An antibody that covers a mixed protein surface has to shield greasy side chains from water while leaving nearby charges either solvated or paired. This site on a DsrE family protein poses that problem, with valines, leucines and aromatic rings lying among lysines and acidic residues.

The target sequence is: MKRKVGFLLALPPNDPSAATVQGLAQAALQAGHEVYLYLIDEGVKNMPEAGYLALAREGAKVFVCAYGCQQHHVPTDSVDPAVSLCGLVVLSGLIDACDPFLSFT

The starting antibody Fv is: VH: EVTLKESGPALVKPTQTLTLTCTFSGFSLSTSGVDVGWIRQPPGKALEWLANIYGFGYTGYNPSLKNRLTISKDTSKNQVVLTMTNMDPVDTATYYCARLDEDTFAVWGQGTMVTVSS VL: DIQMTQSPSSLSASVGDRVTITCLASEDILELLAWYQQKPGKAPKLLIYAADTLESGVPSRFSGSGSGTDYTLTISSLQPEDFATYYCQQYLILPYTFGGGTKVEIK

In silico complex, binder last:
Amino acid sequence: MKRKVGFLLALPPNDPSAATVQGLAQAALQAGHEVYLYLIDEGVKNMPEAGYLALAREGAKVFVCAYGCQQHHVPTDSVDPAVSLCGLVVLSGLIDACDPFLSFT
Amino acid sequence: EVTLKESGPALVKPTQTLTLTCTFSGFSLSTSGVDVGWIRQPPGKALEWLANIYGFGYTGYNPSLKNRLTISKDTSKNQVVLTMTNMDPVDTATYYCARLDEDTFAVWGQGTMVTVSS
Amino acid sequence: DIQMTQSPSSLSASVGDRVTITCLASEDILELLAWYQQKPGKAPKLLIYAADTLESGVPSRFSGSGSGTDYTLTISSLQPEDFATYYCQQYLILPYTFGGGTKVEIK
């Protein structure tokens, strides 16, 4: 019944996928699931968005690729404490542990 | 063979700023995006993570110490530098630098003991 | 923050004994757990990562297991060079956090 629902988001805030992921993650949390969300590539730009910060504060584990932040000039010294800066090994762990794992690239 | 060596003052007075340097041998920071972290250990106590610097300069800090820490790379000197402000006697510890391989600390320096007292 | 609780805090054992050390995480860490060995006056040495994968050059008498919140380091036949303090560390979320350590002493 309770699941580990994983999301990989590589698309920026202005892509429709950003709203889709936010809505699915919200719904999964409300259904009592554990939610894991990895922001990679241009998806790191979602980190400062109010909807994504709210997900983190509502219990989603939100991860941000450190390399993506550098590539897209997202400041890492202002990362909200509710969000985890990490490398790609965390992503491989999420893929292995989450069922389902949904990729939005 | 890659080795890391910490250097800095053995004694620091309260309120002073600590600067520690991690120097790499057998490897060039200028040609690779090696990830490096700093960890400390108070005498007889557990390890505490301080900060990481990834690739060519993006950083993450322990939030309990974030306002006190700055980590940077000086690739021309083959060094990573940690600065910690407003030192207090509770900060007395051995300070280690370590290379991250796949988000774990695979290669450690020998450590440098820093005592904070008046 | 994820709290890591090791037990026991110390143990005494003889050469040849099977030793088991446990590490409990305050929440699921998805097997993103490392084990380190530290001898007095020396830096820690990585033994195991991803809960069960031996670092290169680590003797096969060391093994790791566990999932969720419960993890175990096992030394199948203790050797004289294995008397040390062992630390677990989670690396799922920042800040990285370490267990309090388990000191393995000669009996």

Numbering is sequential along each chain, and binder residues are labelled heavy or light. Every structure and every effect on binding here is computed rather than measured.

At the outset, light Leu30, Leu32 and Leu92 rest against target Tyr36, Val90 and Phe63, respectively. Light Glu27 pairs with target Lys61, and light Asp28 with target Lys4. The heavy loops reach target Ala66, Gln70 and Val89. Each step modifies the template, the best design so far.

The binder is first altered by light p.Asp28Gln + p.Leu30Trp + p.Leu92Ile, and its predicted grip loosens sharply. The replacements remove the charge facing target Lys4, add bulk beside target Tyr36 and move a branch point beside target Phe63. No reliable complex emerges, and the blame cannot be divided.

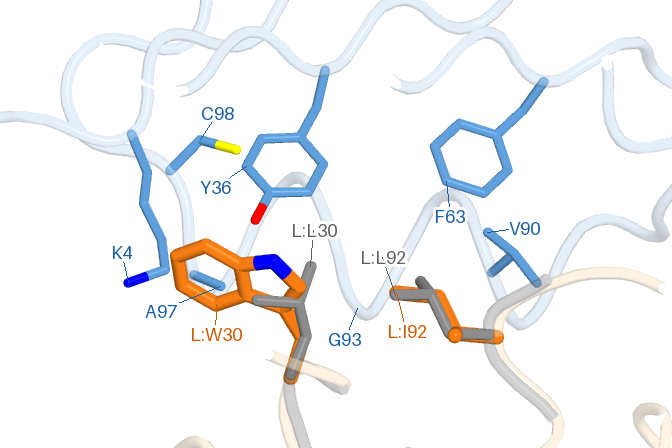
Light p.Leu30Trp + p.Leu92Ile are overlaid on the template's pose near target Tyr36 and Phe63, with old side chains gray, new ones orange and target residues blue. Throughout, dashed lines are the polar contacts of just the one model drawn; the text counts only contacts that most of the models share.

Relative to the template, heavy p.Gly57Ser + heavy p.Thr59Gln + light p.Leu30Trp is predicted to strongly disfavor complex formation. The original heavy residues only graze the target, whereas light Leu30 nestles among target Lys4, Tyr36 and Ala97. Suspicion falls on the bulky tryptophan, though it is not tested alone and the variant has no trustworthy placement.

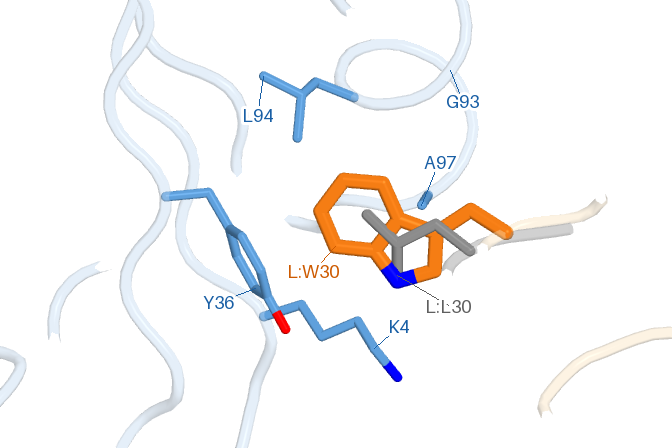
Light p.Leu30Trp is shown with target Lys4, Tyr36 and Ala97.

With heavy p.Tyr58Ser + light p.Leu32Phe + light p.Leu92Tyr in place, the binder is expected to fall far short of the template. Serine gives up a ring that lies against target Ala66, Gln70 and Thr76, while both light leucines grow into aromatics. The resulting geometry is too uncertain to single out a cause.

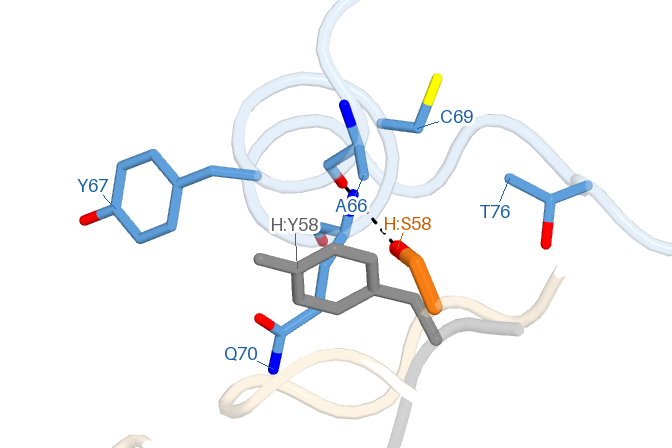
Heavy p.Tyr58Ser is shown with target Ala66, Gln70 and Thr76.

The next step introduces heavy p.Tyr54Glu + p.Tyr58His + p.Asp103Tyr, and the modelled grip loosens. The glutamate loses touch with target Ala66, while the histidine keeps target Ala66 and Gln70 but not Thr76. Heavy Tyr103 merely brushes target Val89, whose backbone the aspartate hydrogen-bonds. A new contact from light Tyr91 to that valine apparently cannot compensate.

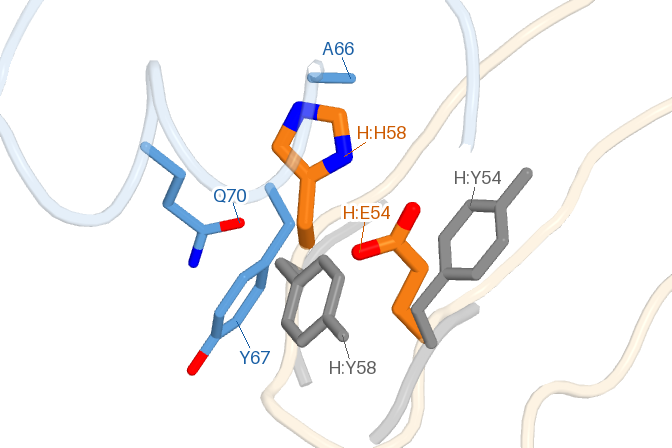
Heavy p.Tyr54Glu + p.Tyr58His appear near target Ala66, Tyr67 and Gln70, with the template overlaid on the new pose.

Against the template, light p.Asp28Pro is predicted to make complex formation much less favorable. Proline cannot reproduce the aspartate's salt bridge to target Lys4, and it restricts the loop's backbone. Either could matter, but there is no dependable structure to decide between them.

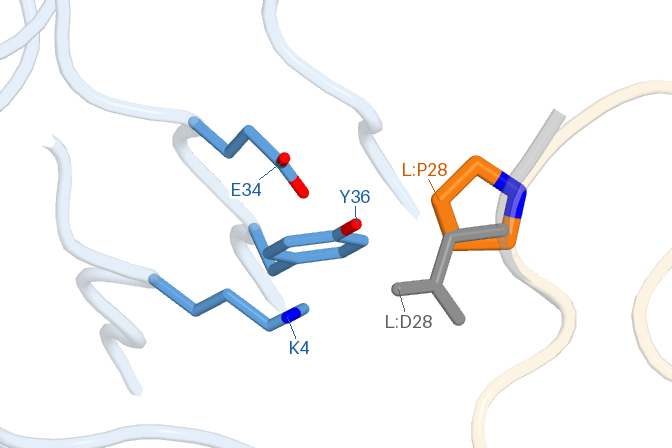
Light p.Asp28Pro is shown with target Lys4, Glu34 and Tyr36.

Carrying light p.Leu94Ile, the binder roughly matches the template in computed affinity. Leucine's packing against target Leu85 gives way to glancing contacts with target Pro81, Val83 and Ser84, suggesting that this packing is dispensable. The starting design remains the template.

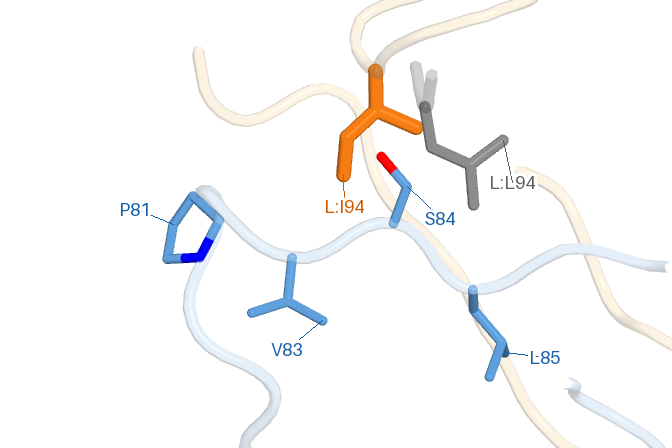
Light p.Leu94Ile is shown with target Pro81, Val83, Ser84 and Leu85.

The binder then receives heavy p.Phe56Tyr + light p.Asp28Glu + light p.Leu32Phe, and its predicted grip tightens. Where heavy Phe56 only skims target Gln70, tyrosine settles against target Tyr67 and Gln70 and hydrogen-bonds to the latter through its own backbone. The longer light Glu28 keeps the salt bridge to target Lys4 and adds packing, though it remains near the like charge of target Glu34. Light Phe32 spreads beyond target Val90 to Val89 and Gly93, where the absence of a side chain plausibly leaves room for a ring. No replacement can take sole credit, and all enter the template.

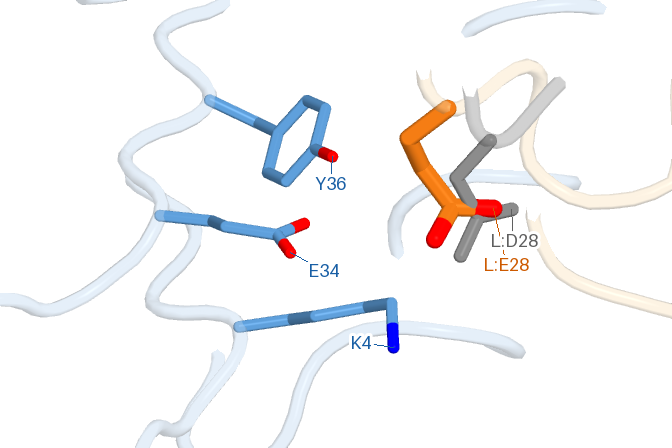
Light p.Asp28Glu is shown with target Lys4, Glu34 and Tyr36.

Relative to this new template, heavy p.Tyr56Asp is predicted to disfavor the complex. The short, charged aspartate loses the ring's hold on target Tyr67 and Gln70. The binder shifts, and although heavy Thr59 picks up hydrogen bonds to target Gln70, light Glu27 loses its salt bridge to target Lys61.

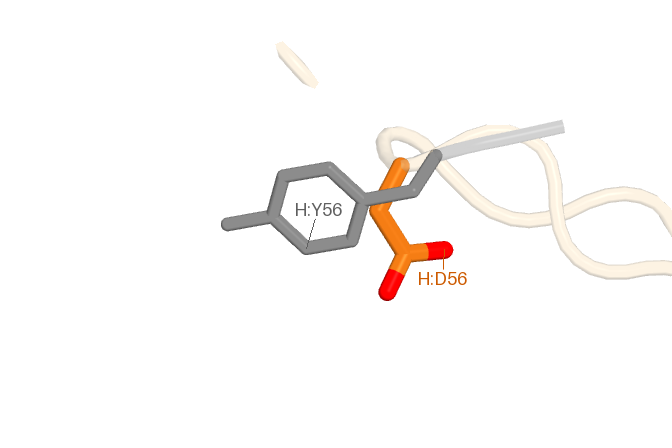
Heavy p.Tyr56Asp appears with the template overlaid on the new pose and no target residue close enough to draw.

With light p.Leu30Tyr in place, the binder is expected to underperform the template by a wide margin. Tyrosine hydrogen-bonds to target Tyr36 and reaches target Leu94, but abandons target Lys4. The binder also moves, breaking the links from light Glu27 to target Lys61 and from the heavy Tyr56 backbone to target Gln70. An attractive local bond seems to cost more elsewhere.

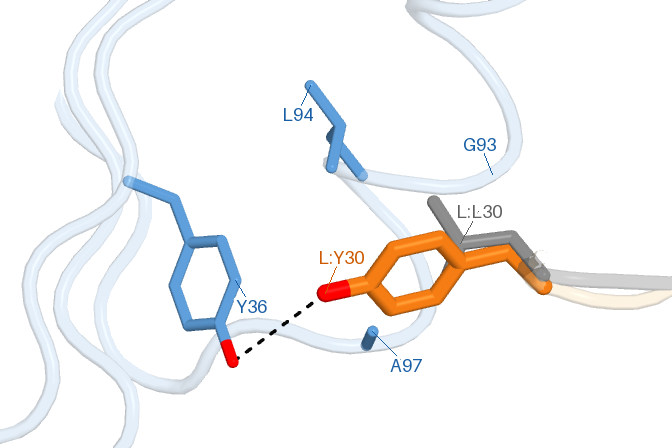
Light p.Leu30Tyr appears near target Tyr36, Leu94 and Ala97, with the template overlaid on the new pose.

The binder is next altered by light p.Tyr96Trp, which tightens its computed grip. Neither ring touches the target consistently, and some packing disappears elsewhere, including that of heavy Tyr54 on target Ala66. The contacts do not explain the gain, although tryptophan might brace the binder's own loops. It joins the template.

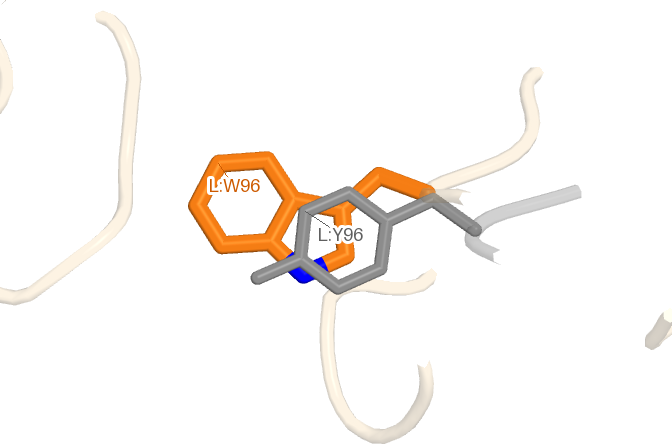
Light p.Tyr96Trp is shown with no target residue close enough to draw.

Compared with that template, light p.Leu30Phe is predicted to disfavor complex formation. The ring keeps target Tyr36 and reaches target Phe63 and Leu94, but gives up leucine's contact with target Lys4. Even new heavy-chain hydrogen bonds bring no net benefit, suggesting that shape matters more here than added hydrophobic area.

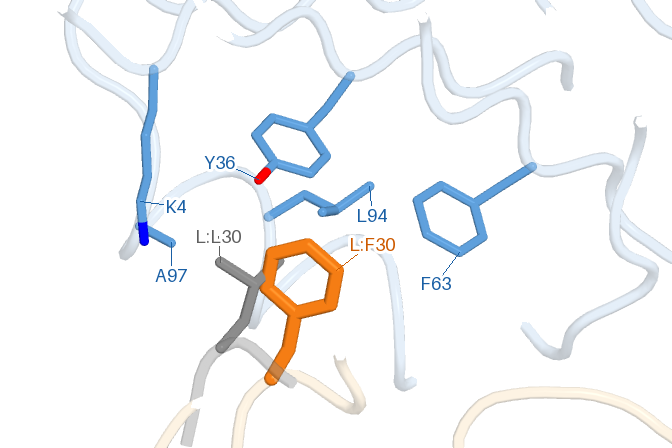
Light p.Leu30Phe is shown with target Lys4, Tyr36, Phe63 and Leu94.

With light p.Leu92Arg, expected binding falls far below the template's. Leucine lies against target Phe63, and arginine would bring a positive charge to that greasy spot, close to target Lys61. This mismatch is a likely cause, though no credible arrangement of the complex is available to confirm it.

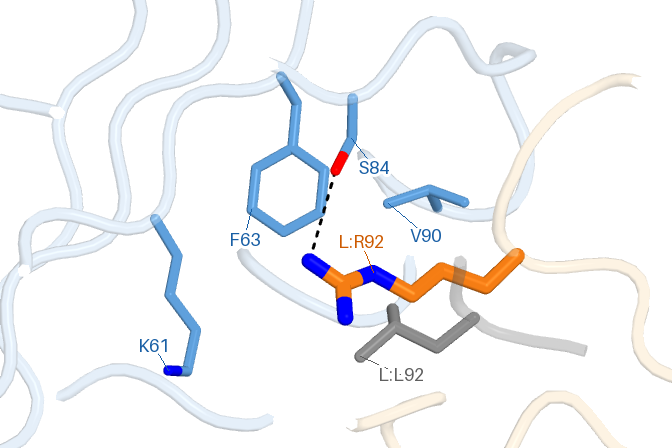
Light p.Leu92Arg is shown with target Lys61, Phe63, Ser84 and Val90.

Another step applies heavy p.Tyr56Asp + p.Tyr58Phe + p.Glu102Tyr, and the modelled grip loosens greatly. The aspartate lets go of target Tyr67, the phenylalanine moves from target Ala66 to Tyr67 and Gln70, and heavy position 102 still only grazes target Val89. As the binder shifts, light Glu27 parts from target Lys61 and light Leu30 from target Lys4.

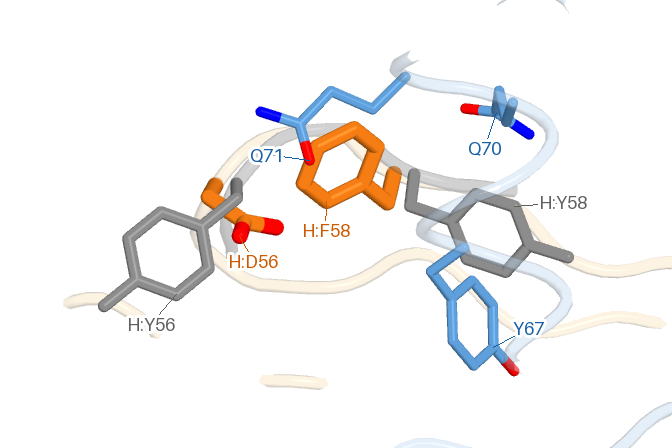
Heavy p.Tyr56Asp + p.Tyr58Phe appear near target Tyr67, Gln70 and Gln71, with the template overlaid on the new pose.

On the template that now carries light Trp96, heavy p.Tyr56Asp alone is predicted to strongly disfavor the complex. This time aspartate touches target Tyr67 and even hydrogen-bonds to it, yet the same light-chain contacts with target Lys61 and Lys4 vanish. The tyrosine may therefore help orient the whole Fv.

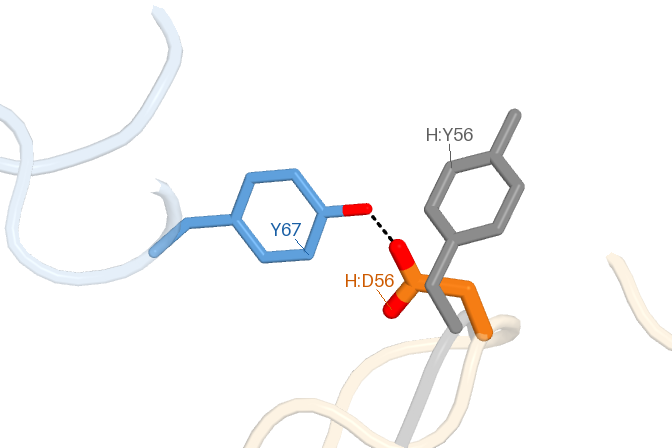
Heavy p.Tyr56Asp appears beside target Tyr67, with the template overlaid on the new pose.

Bearing heavy p.Asp103Trp, the binder is expected to trail the template badly. Both side chains lie against target Val89, and heavy Tyr58 even gains contacts with target Cys69 and Gln70. The contacts leave the loss unexplained, though a large ring may suit this loop less well than a small acid.

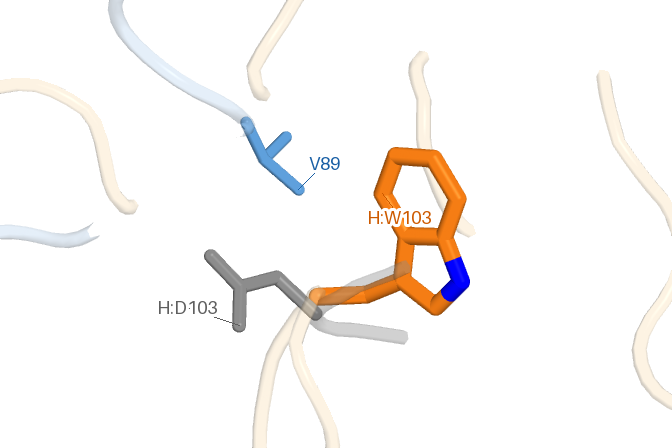
Heavy p.Asp103Trp is shown with target Val89.

The binder is then altered by light p.Leu94Pro, and its predicted grip tightens. Like leucine in this template, proline only brushes target Leu85, and it also skims target Ser84. Neighboring light Ile93 regains packing against target Lys61, so proline may work by holding the loop in a useful shape. It is carried forward.

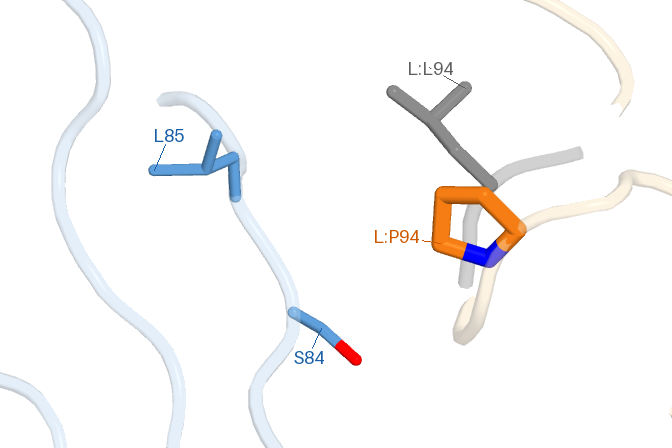
Light p.Leu94Pro is shown with target Ser84 and Leu85.

The best design overall combines heavy p.Phe56Tyr with light p.Asp28Glu + p.Leu32Phe + p.Leu94Pro + p.Tyr96Trp. Its interface is modelled with confidence, and its predicted binding is far better than at the start.

Its sequence is: VH: EVTLKESGPALVKPTQTLTLTCTFSGFSLSTSGVDVGWIRQPPGKALEWLANIYGYGYTGYNPSLKNRLTISKDTSKNQVVLTMTNMDPVDTATYYCARLDEDTFAVWGQGTMVTVSS VL: DIQMTQSPSSLSASVGDRVTITCLASEEILEFLAWYQQKPGKAPKLLIYAADTLESGVPSRFSGSGSGTDYTLTISSLQPEDFATYYCQQYLIPPWTFGGGTKVEIK

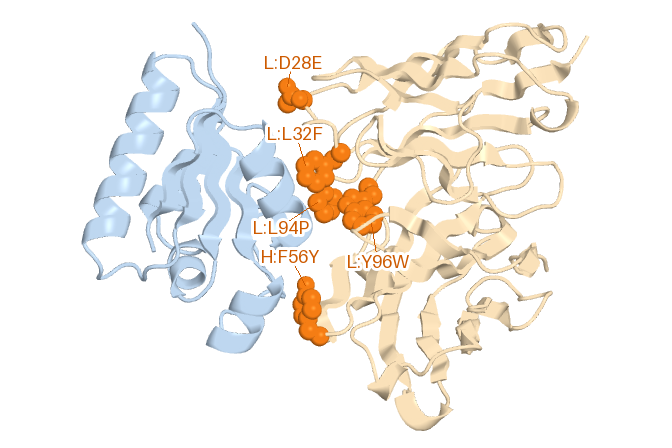
The whole final complex shows the target in pale blue, the binder in pale orange and the side chains that differ from the start as orange spheres.

The predictions favor a fitted hydrophobic center with acids at its edge. That means leucine at light 30 against target Lys4, Tyr36 and Ala97, aliphatic side chains at light 92 and 93 on target Phe63, and acids at light 27 and 28 for target Lys61 and Lys4. Light Phe32 covers target Val89, Val90 and Gly93, although its contribution is never isolated. Light Pro94 and Trp96 help with little or no direct contact.

On the heavy chain, the favored design places Tyr56 against target Ala66, Tyr67 and Gln70, Tyr58 against target Ala66 and Leu85, and the small Asp103 beside target Val89. The predictions argue against aromatics at light 30 or heavy 103, proline at light 28, arginine at light 92 and aspartate at heavy 56, even when such a replacement offers a new contact of its own.